Interface preferences of a minibinder against a Bacteroidales DNA-deoxyinosine glycosylase

The target is DNA-deoxyinosine glycosylase, a DNA repair enzyme, from Bacteroidales. Its site consists mostly of loops and mixes charged, largely basic side chains with small polar and nonpolar ones.

Target sequence: MASVHKQSFPPIEDGHLEILILGSLPGDESIRRGQYYAHPRNRFWPLMAKLLGKPLPDDYAERTEMLLSAHIGLWDVAHSAIRKGSADIQICDEEPNDIRSLIERNPRLHTIAFNGKKAEAMFRKHFPEILAIRCLLMPSTSPANAGKTLDLLVKDWNRIFSL

Starting binder, 79 residues: MPERFSEEEARVLAREIMEFLPPEVAETVRREGSPRDQLEEALSRLPSDALYEIYEAAERGLSFEEFLRVMRRILERLR

In silico complex, binder last:
């Protein structure tokens, strides 16, 4: 079985986050482009635009500014990991990102939303002591979550704005 | 808005995908609790290109039988 070492990239944050969205580890297209949720068919960006009541920007920098203007940040739980299998992605032996430091840099942060079960499981494994911030499990925006339409995702994800 | 696939449809799709996964991976998929969870896990194990092709087919408004045939064709290219 071939193994591939994968690394995440820097968080989207500006010291003023209220909500942090965490994935587990970016997919191959996102790693290749250095952009969160980079595949043009990925539902993440249309979802965010719809939640915020804004037209979806074409440009990645405008997409990230749309999130930061709403005080929403992005990162992944794993900094690095080993993937095993030729036709499969299995994350193991992960080293976590320094999410504690991110939380300290963003004193207004009150909600973490996990983009899928794997992100939540990984976070709880590595940061069991982080208990004071509201954590929400959201249905994955991945196309693998093919049973959820965009409108169903909007319904579930709206909960990140409720305190 | 209804779920895109019924429980039975999700079960059928997950089973079809598992035929194209290594046996140990397919066993991991079977351990998921519901058919919809099994489908999501199975799809997550596919190469990115195949995953996005299947996703796009699901967005086209095909009948379930037409979608299943399209999905099988995409999966066969992985062999």
């Amino acid at each position: 079985m071939a193994s591939v070492h994968k690394q995440s990239f820097p968080p989207i944050e500006d010291g003023h986050l209220e909500i942090l969205i965490l994935g587990s580890l970016p997919g191959d297209e996102s790693i290749r482009r250095g952009q969160y949720y980079a595949h043009p068919r990925n539902r993440f960006w249309p979802l965010m635009a719809k939640l915020l009541g804004k037209p979806l920007p074409d440009d990645y920098a405008e997409r990230t500014e749309m999130l930061l203007s709403a005080h929403i940040g992005l990162w992944d739980v794993a900094h690095s990991a080993i993937r095993k299998g030729s036709a499969d992605i299995q994350i193991c032996d992960e080293e976590p990102n320094d999410i504690r430091s991110l939380i300290e840099r963003n004193p207004r942060l009150h909600t973490i939303a996990f983009n899928g079960k794997k992100a939540e499981a990984m976070f709880r494994k590595h940061f069991p002591e982080i208990l004071a911030i509201r954590c929400l499990l959201m249905p994955s925006t991945s196309p693998a979550n093919a049973g959820k339409t965009l409108d169903l995702l909007v319904k579930d994800w709206n909960r990140i704005f409720s305190l | 808005m209804p779920e895109r696939f019924s429980e039975e449809e999700a079960r059928v799709l997950a089973r079809e995908i598992m035929e194209f996964l290594p046996p140990e991976v397919a066993e991991t998929v079977r351990r998921e609790g519901s058919p919809r969870d099994q489908l999501e896990e199975a799809l997550s194990r596919l190469p990115s290109d195949a995953l996005y092709e299947i996703y796009e087919a699901a967005e086209r408004g095909l009948s379930f039988e037409e979608f299943l045939r399209v999905m099988r064709r995409i999966l066969e290219r992985l062999r």

All structures and outcomes here come from computation and remain unverified by experiment. Each candidate is compared with its parent, the best design at that point, and mutations are carried forward only where stated.

The first candidate, R45→E in binder helix 3, ranks far lower than the start. The arginine lies near the like charge of target K118, yet reversing its charge leaves no reliable binding mode. Simple charge pairing does not explain this result.

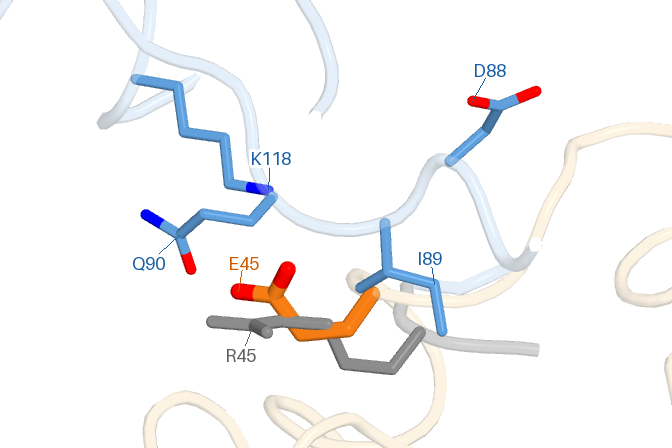
R45→E beside target D88, I89, Q90 and K118, with the old side chain gray, the new one orange and target residues blue. Dashes in these pictures mark polar contacts in a single prediction; a bond that most other predictions lack is treated as absent in the text.

E24→K/A58→L is predicted to be advantageous and becomes the parent. In helix 4, leucine reaches target A146, whereas alanine had no stable partner, and binder P2 gains contact with target L152. Position 24 in helix 2 stays off the interface. Added nonpolar packing is a plausible cause, although neither mutation is tested alone.

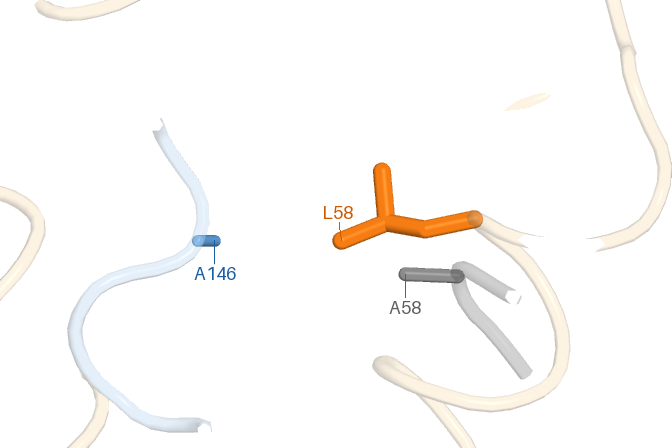
A58→L beside target A146.

For E40→Q/L58→A, the predicted effect is strongly negative. In the parent, E40 of helix 3 rests against target A144 and N145, and L58 against target A146. The candidate cannot be placed with confidence, perhaps because both mutations disturb its hold on the same loop.

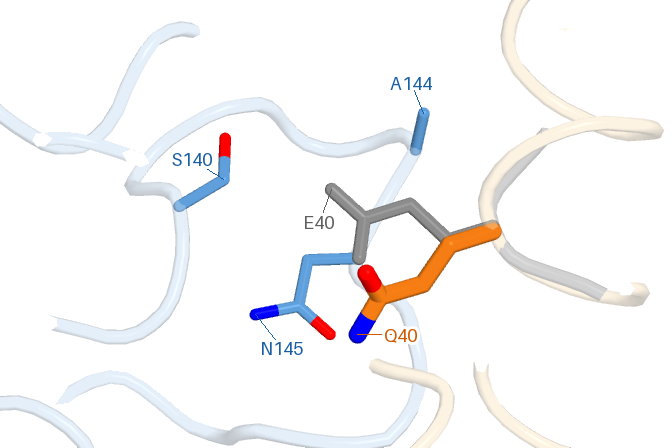
E40→Q overlaid on the parent's pose, with target S140, A144 and N145.

V25→A/D37→E/L51→V/V70→L ranks far lower. The parent's V25 touches target A87, D37 forms a salt bridge with target K117, and L51 covers target P143 and A144, while V70 in helix 5 has no lasting contact. Shortening two nonpolar side chains and lengthening the acid could each explain why no dependable complex emerges.

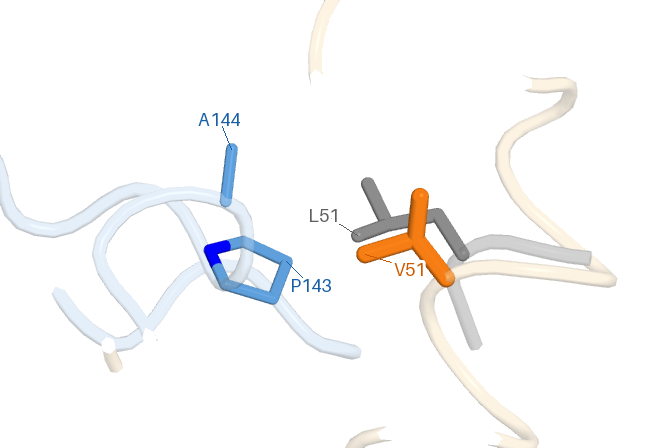
L51→V overlaid on the parent's pose, with target P143 and A144.

K24→R/D37→Y/Y52→R/Y55→F is predicted to be severely damaging. It removes the acid paired with target K117 and alters two helix 4 tyrosines that together contact target H39, R41, R43 and P143. The binder's placement becomes uncertain. An arginine facing this basic patch may be repelled, but its share cannot be separated.

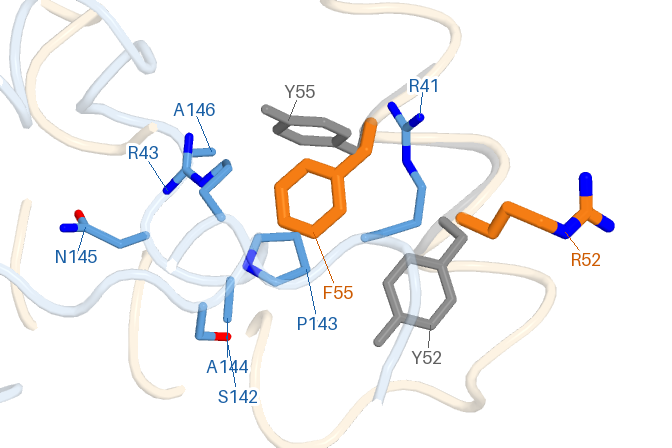
Y55→F and Y52→R overlaid on the parent's pose, with target R41, R43 and S142 through A146.

With E40→W alone, the modelled interaction gets much weaker. Glutamate fits against target A144 and N145, whereas tryptophan yields no convincing arrangement. The large ring probably lacks room beside this loop.

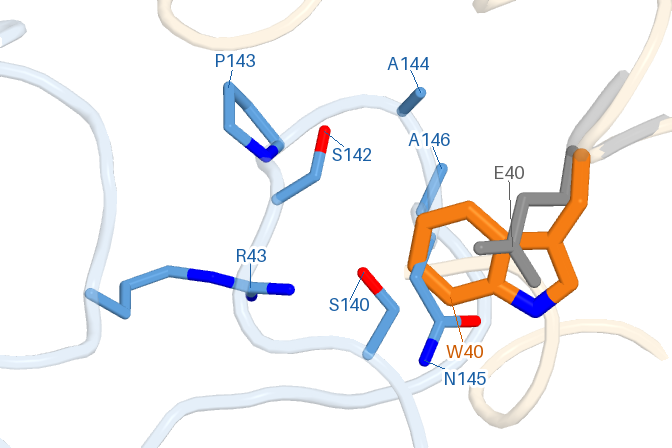
E40→W overlaid on the parent's pose, with target R43, S140 and S142 through A146.

K24→E/L43→Y/R45→M/S48→E ranks higher, and all four mutations are carried forward. In helix 3, Y43 keeps leucine's contact with target A144 and extends to target A146. M45 trades arginine's hydrogen bond to the backbone of target I89 for packing against target A87 and I89, a nonpolar surface suited to methionine. Position 48 in helix 4, previously unengaged, now hydrogen bonds to the backbone of target D28 and E29, despite the nearby like charge. Position 24 still has no steady partner, and binder M1 meets target D151 and L152 as binder P2 loses its contact. The gain cannot be assigned to any one mutation.

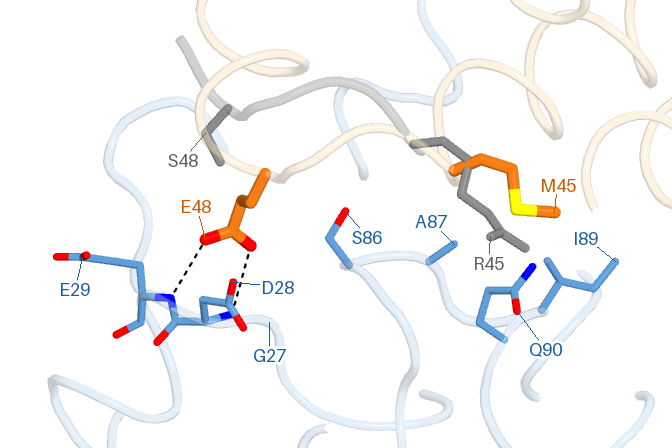
S48→E and R45→M among target residues including D28, E29, A87 and I89.

The L58→M candidate is predicted to bind much more weakly. Methionine still touches target A146, but binder M1, E3 and F5 lose their packing against target D151, K148 and A146, respectively. The branched leucine may therefore help position the binder's N-terminal loop.

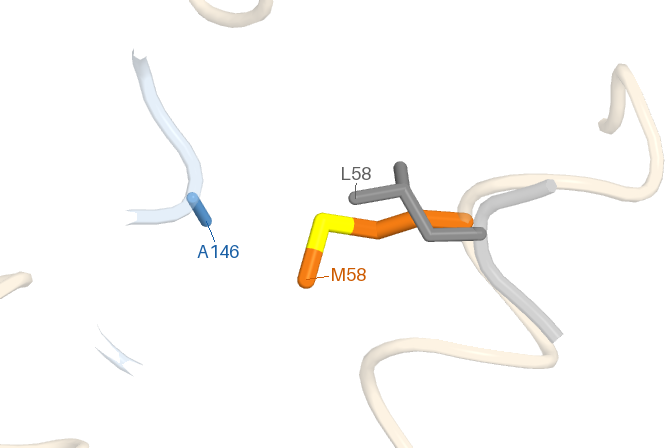
L58→M beside target A146.

E3→F/R4→F/Y55→N/E56→N has a large negative predicted effect. The parent's E3 and E56 form salt bridges with target K148 and R41, respectively. Its R4 hydrogen bonds to the backbone of target A146 and G147, and Y55 to target R43. The replacements cannot form those salt bridges, and asparagine lacks tyrosine's broad ring, which may be why no clear binding mode remains.

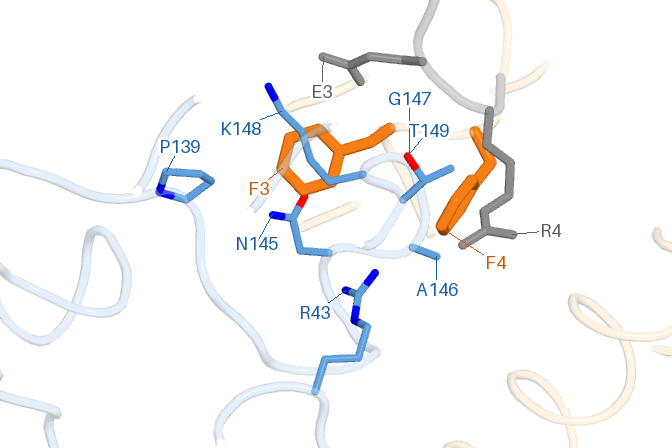
R4→F and E3→F overlaid on the parent's pose, with target R43, P139 and N145 through T149.

D37→E/Y55→F ranks far below the parent. The acid paired with target K117 grows by one carbon, and the ring at position 55 loses the hydroxyl suited to bonding with target R43. The complex is no longer modelled reliably, suggesting that at least one of these contacts needs a precise match.

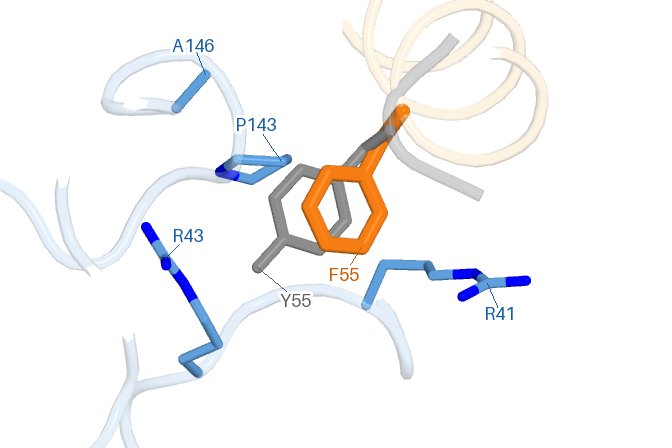
Y55→F beside target R41, R43, P143 and A146.

Y43→S/P47→S is predicted to be highly damaging. Serine is probably too small to span target A144 and A146 as tyrosine does. P47 has no steady target contact but may stiffen the loop before helix 4. Either loss could account for the uncertain placement of this candidate.

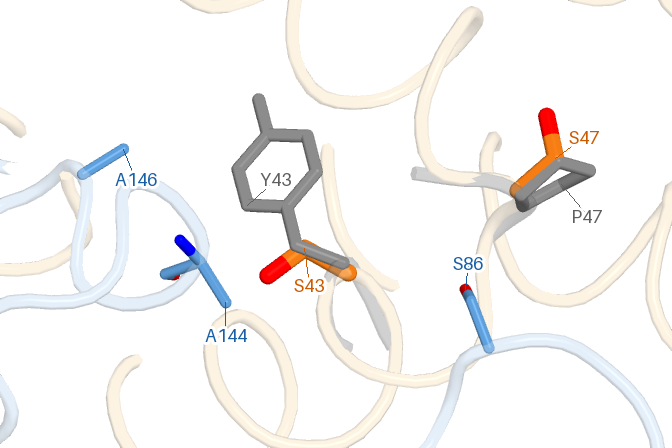
Y43→S and P47→S overlaid on the parent's pose, with target S86, A144 and A146.

Y52→T makes the modelled interaction much weaker. Tyrosine lies against target H39, R41 and P143, and with threonine no trustworthy pose is found. This single mutation suggests that the patch needs a long, flat side chain.

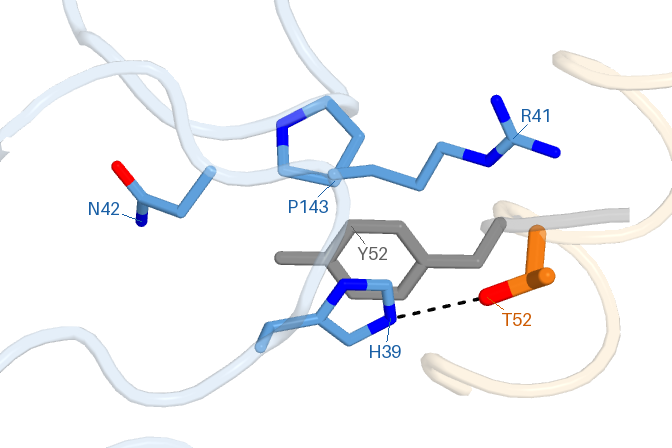
Y52→T beside target H39, R41, N42 and P143.

For A50→I, the predicted effect is positive, and this candidate becomes the parent. Neither residue makes a stable target contact from this helix 4 position, so the contacts do not explain the gain. Better packing within the binder is one possibility.

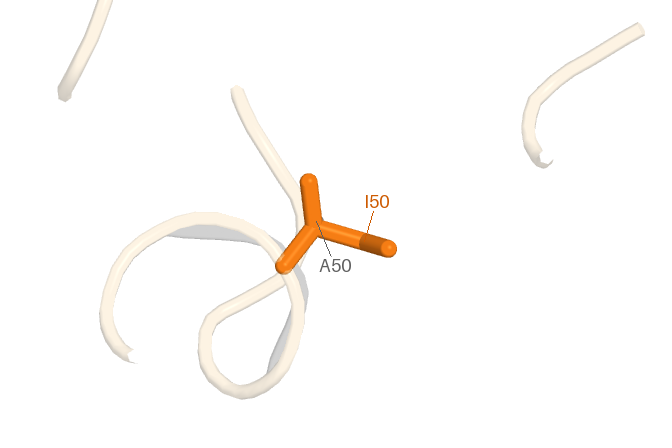
A50→I, with no target residue close enough to be drawn.

E40→D/E41→Y ranks far lower. The binder adopts a different pose, in which D40 pairs with target K117 instead of lying against target A144 and N145. The salt bridge from E41 to target K118 disappears, and Y41 only grazes target K117 and A121. The new pairing apparently cannot offset these losses.

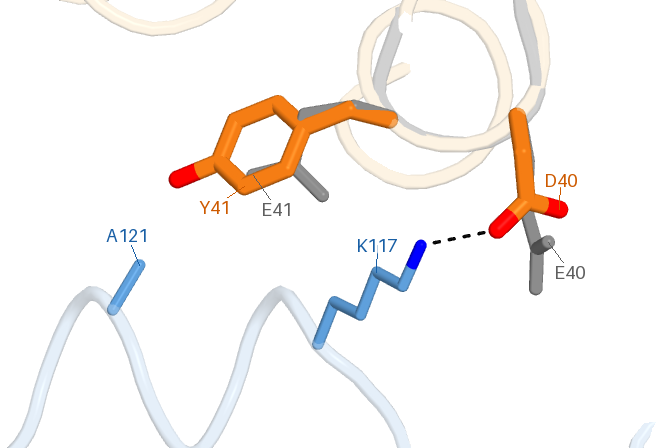
E40→D and E41→Y near target K117 and A121, with the parent overlaid on the new pose.

E3→H/Y43→E is predicted to bind far more weakly. It removes the negative charge facing target K148 and puts an acid where a ring covered target A144 and A146. No well-defined complex results, plausibly through both the lost salt bridge and the cost of burying a charge against alanines.

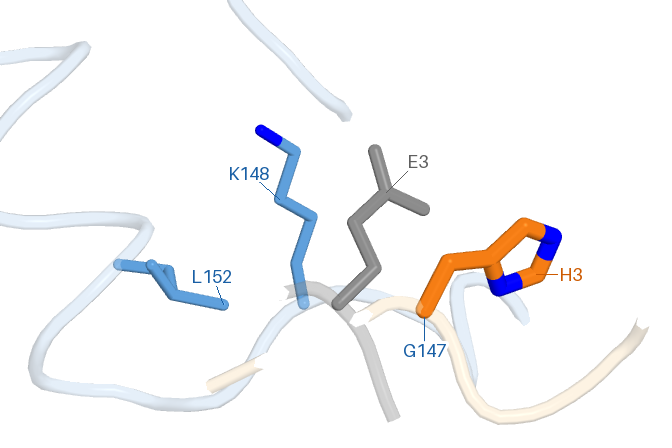
E3→H beside target G147, K148 and L152.

The predicted effect of R4→M/E40→D/L51→A/E56→D is strongly negative. In the parent, R4, E40 and L51 all grip the target loop running from P143 to T149, while E56 pairs with target R41. Every replacement is shorter, so lost reach may explain why the binder finds no secure position.

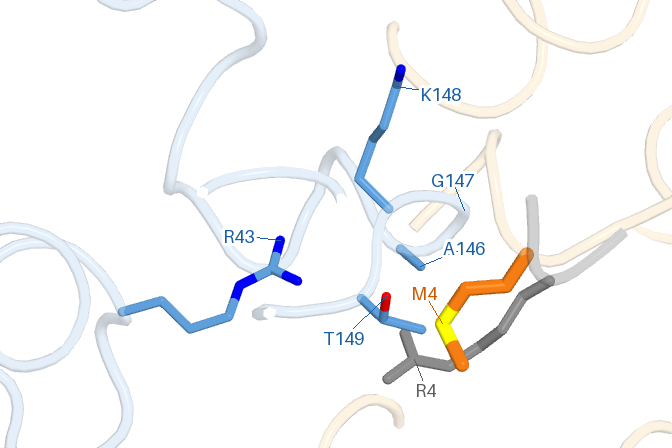
R4→M overlaid on the parent's pose, with target R43 and A146 through T149.

Y43→M/Y52→N ranks far lower. The parent's Y43 covers target A144 and A146, and its Y52 contacts target H39, R41 and P143 and hydrogen bonds to target N42. Without the two rings the pose is in doubt, consistent with the earlier loss of Y52 alone.

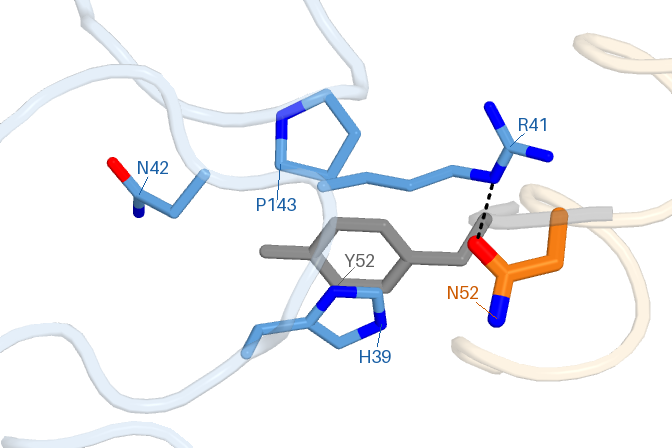
Y52→N beside target H39, R41, N42 and P143.

The best design overall is the A50→I candidate, which differs from the start by L43→Y/R45→M/S48→E/A50→I/A58→L. It ranks far higher than the start, and its interface is predicted with confidence.

Final binder: MPERFSEEEARVLAREIMEFLPPEVAETVRREGSPRDQLEEAYSMLPEDILYEIYEALERGLSFEEFLRVMRRILERLR

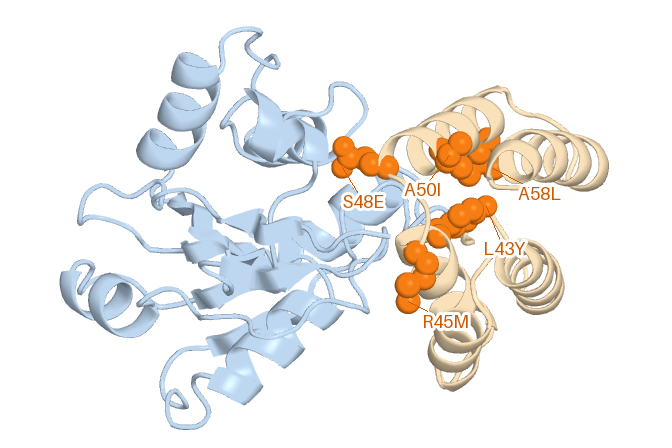
The final complex, with the target pale blue, the binder pale orange and side chains that differ from the start as orange spheres.

The predictions favor a binder that covers target P143, A144 and A146 with aromatic and aliphatic side chains, here Y43, L51, Y52, Y55 and L58, with E40 fitted against target A144 and N145. Single mutations support glutamate at 40, tyrosine at 52 and leucine at 58, while evidence for the others comes from combined changes. Around this core, binder acids meet the target's basic residues: E3 with K148, E32 and D37 with K117, E41 with K118, and E56 with R41. Binder R4 and E48 add hydrogen bonds to the target backbone, M45 offers a nonpolar partner to target I89, and isoleucine is preferred to alanine at 50 without direct contact.

The predictions disfavor glutamate at binder position 45, tryptophan at 40, threonine at 52 and methionine at 58, as well as combinations that strip away the tyrosines or salt bridges. Even conservative replacements at the interface call for caution, because length and shape appear to matter alongside charge.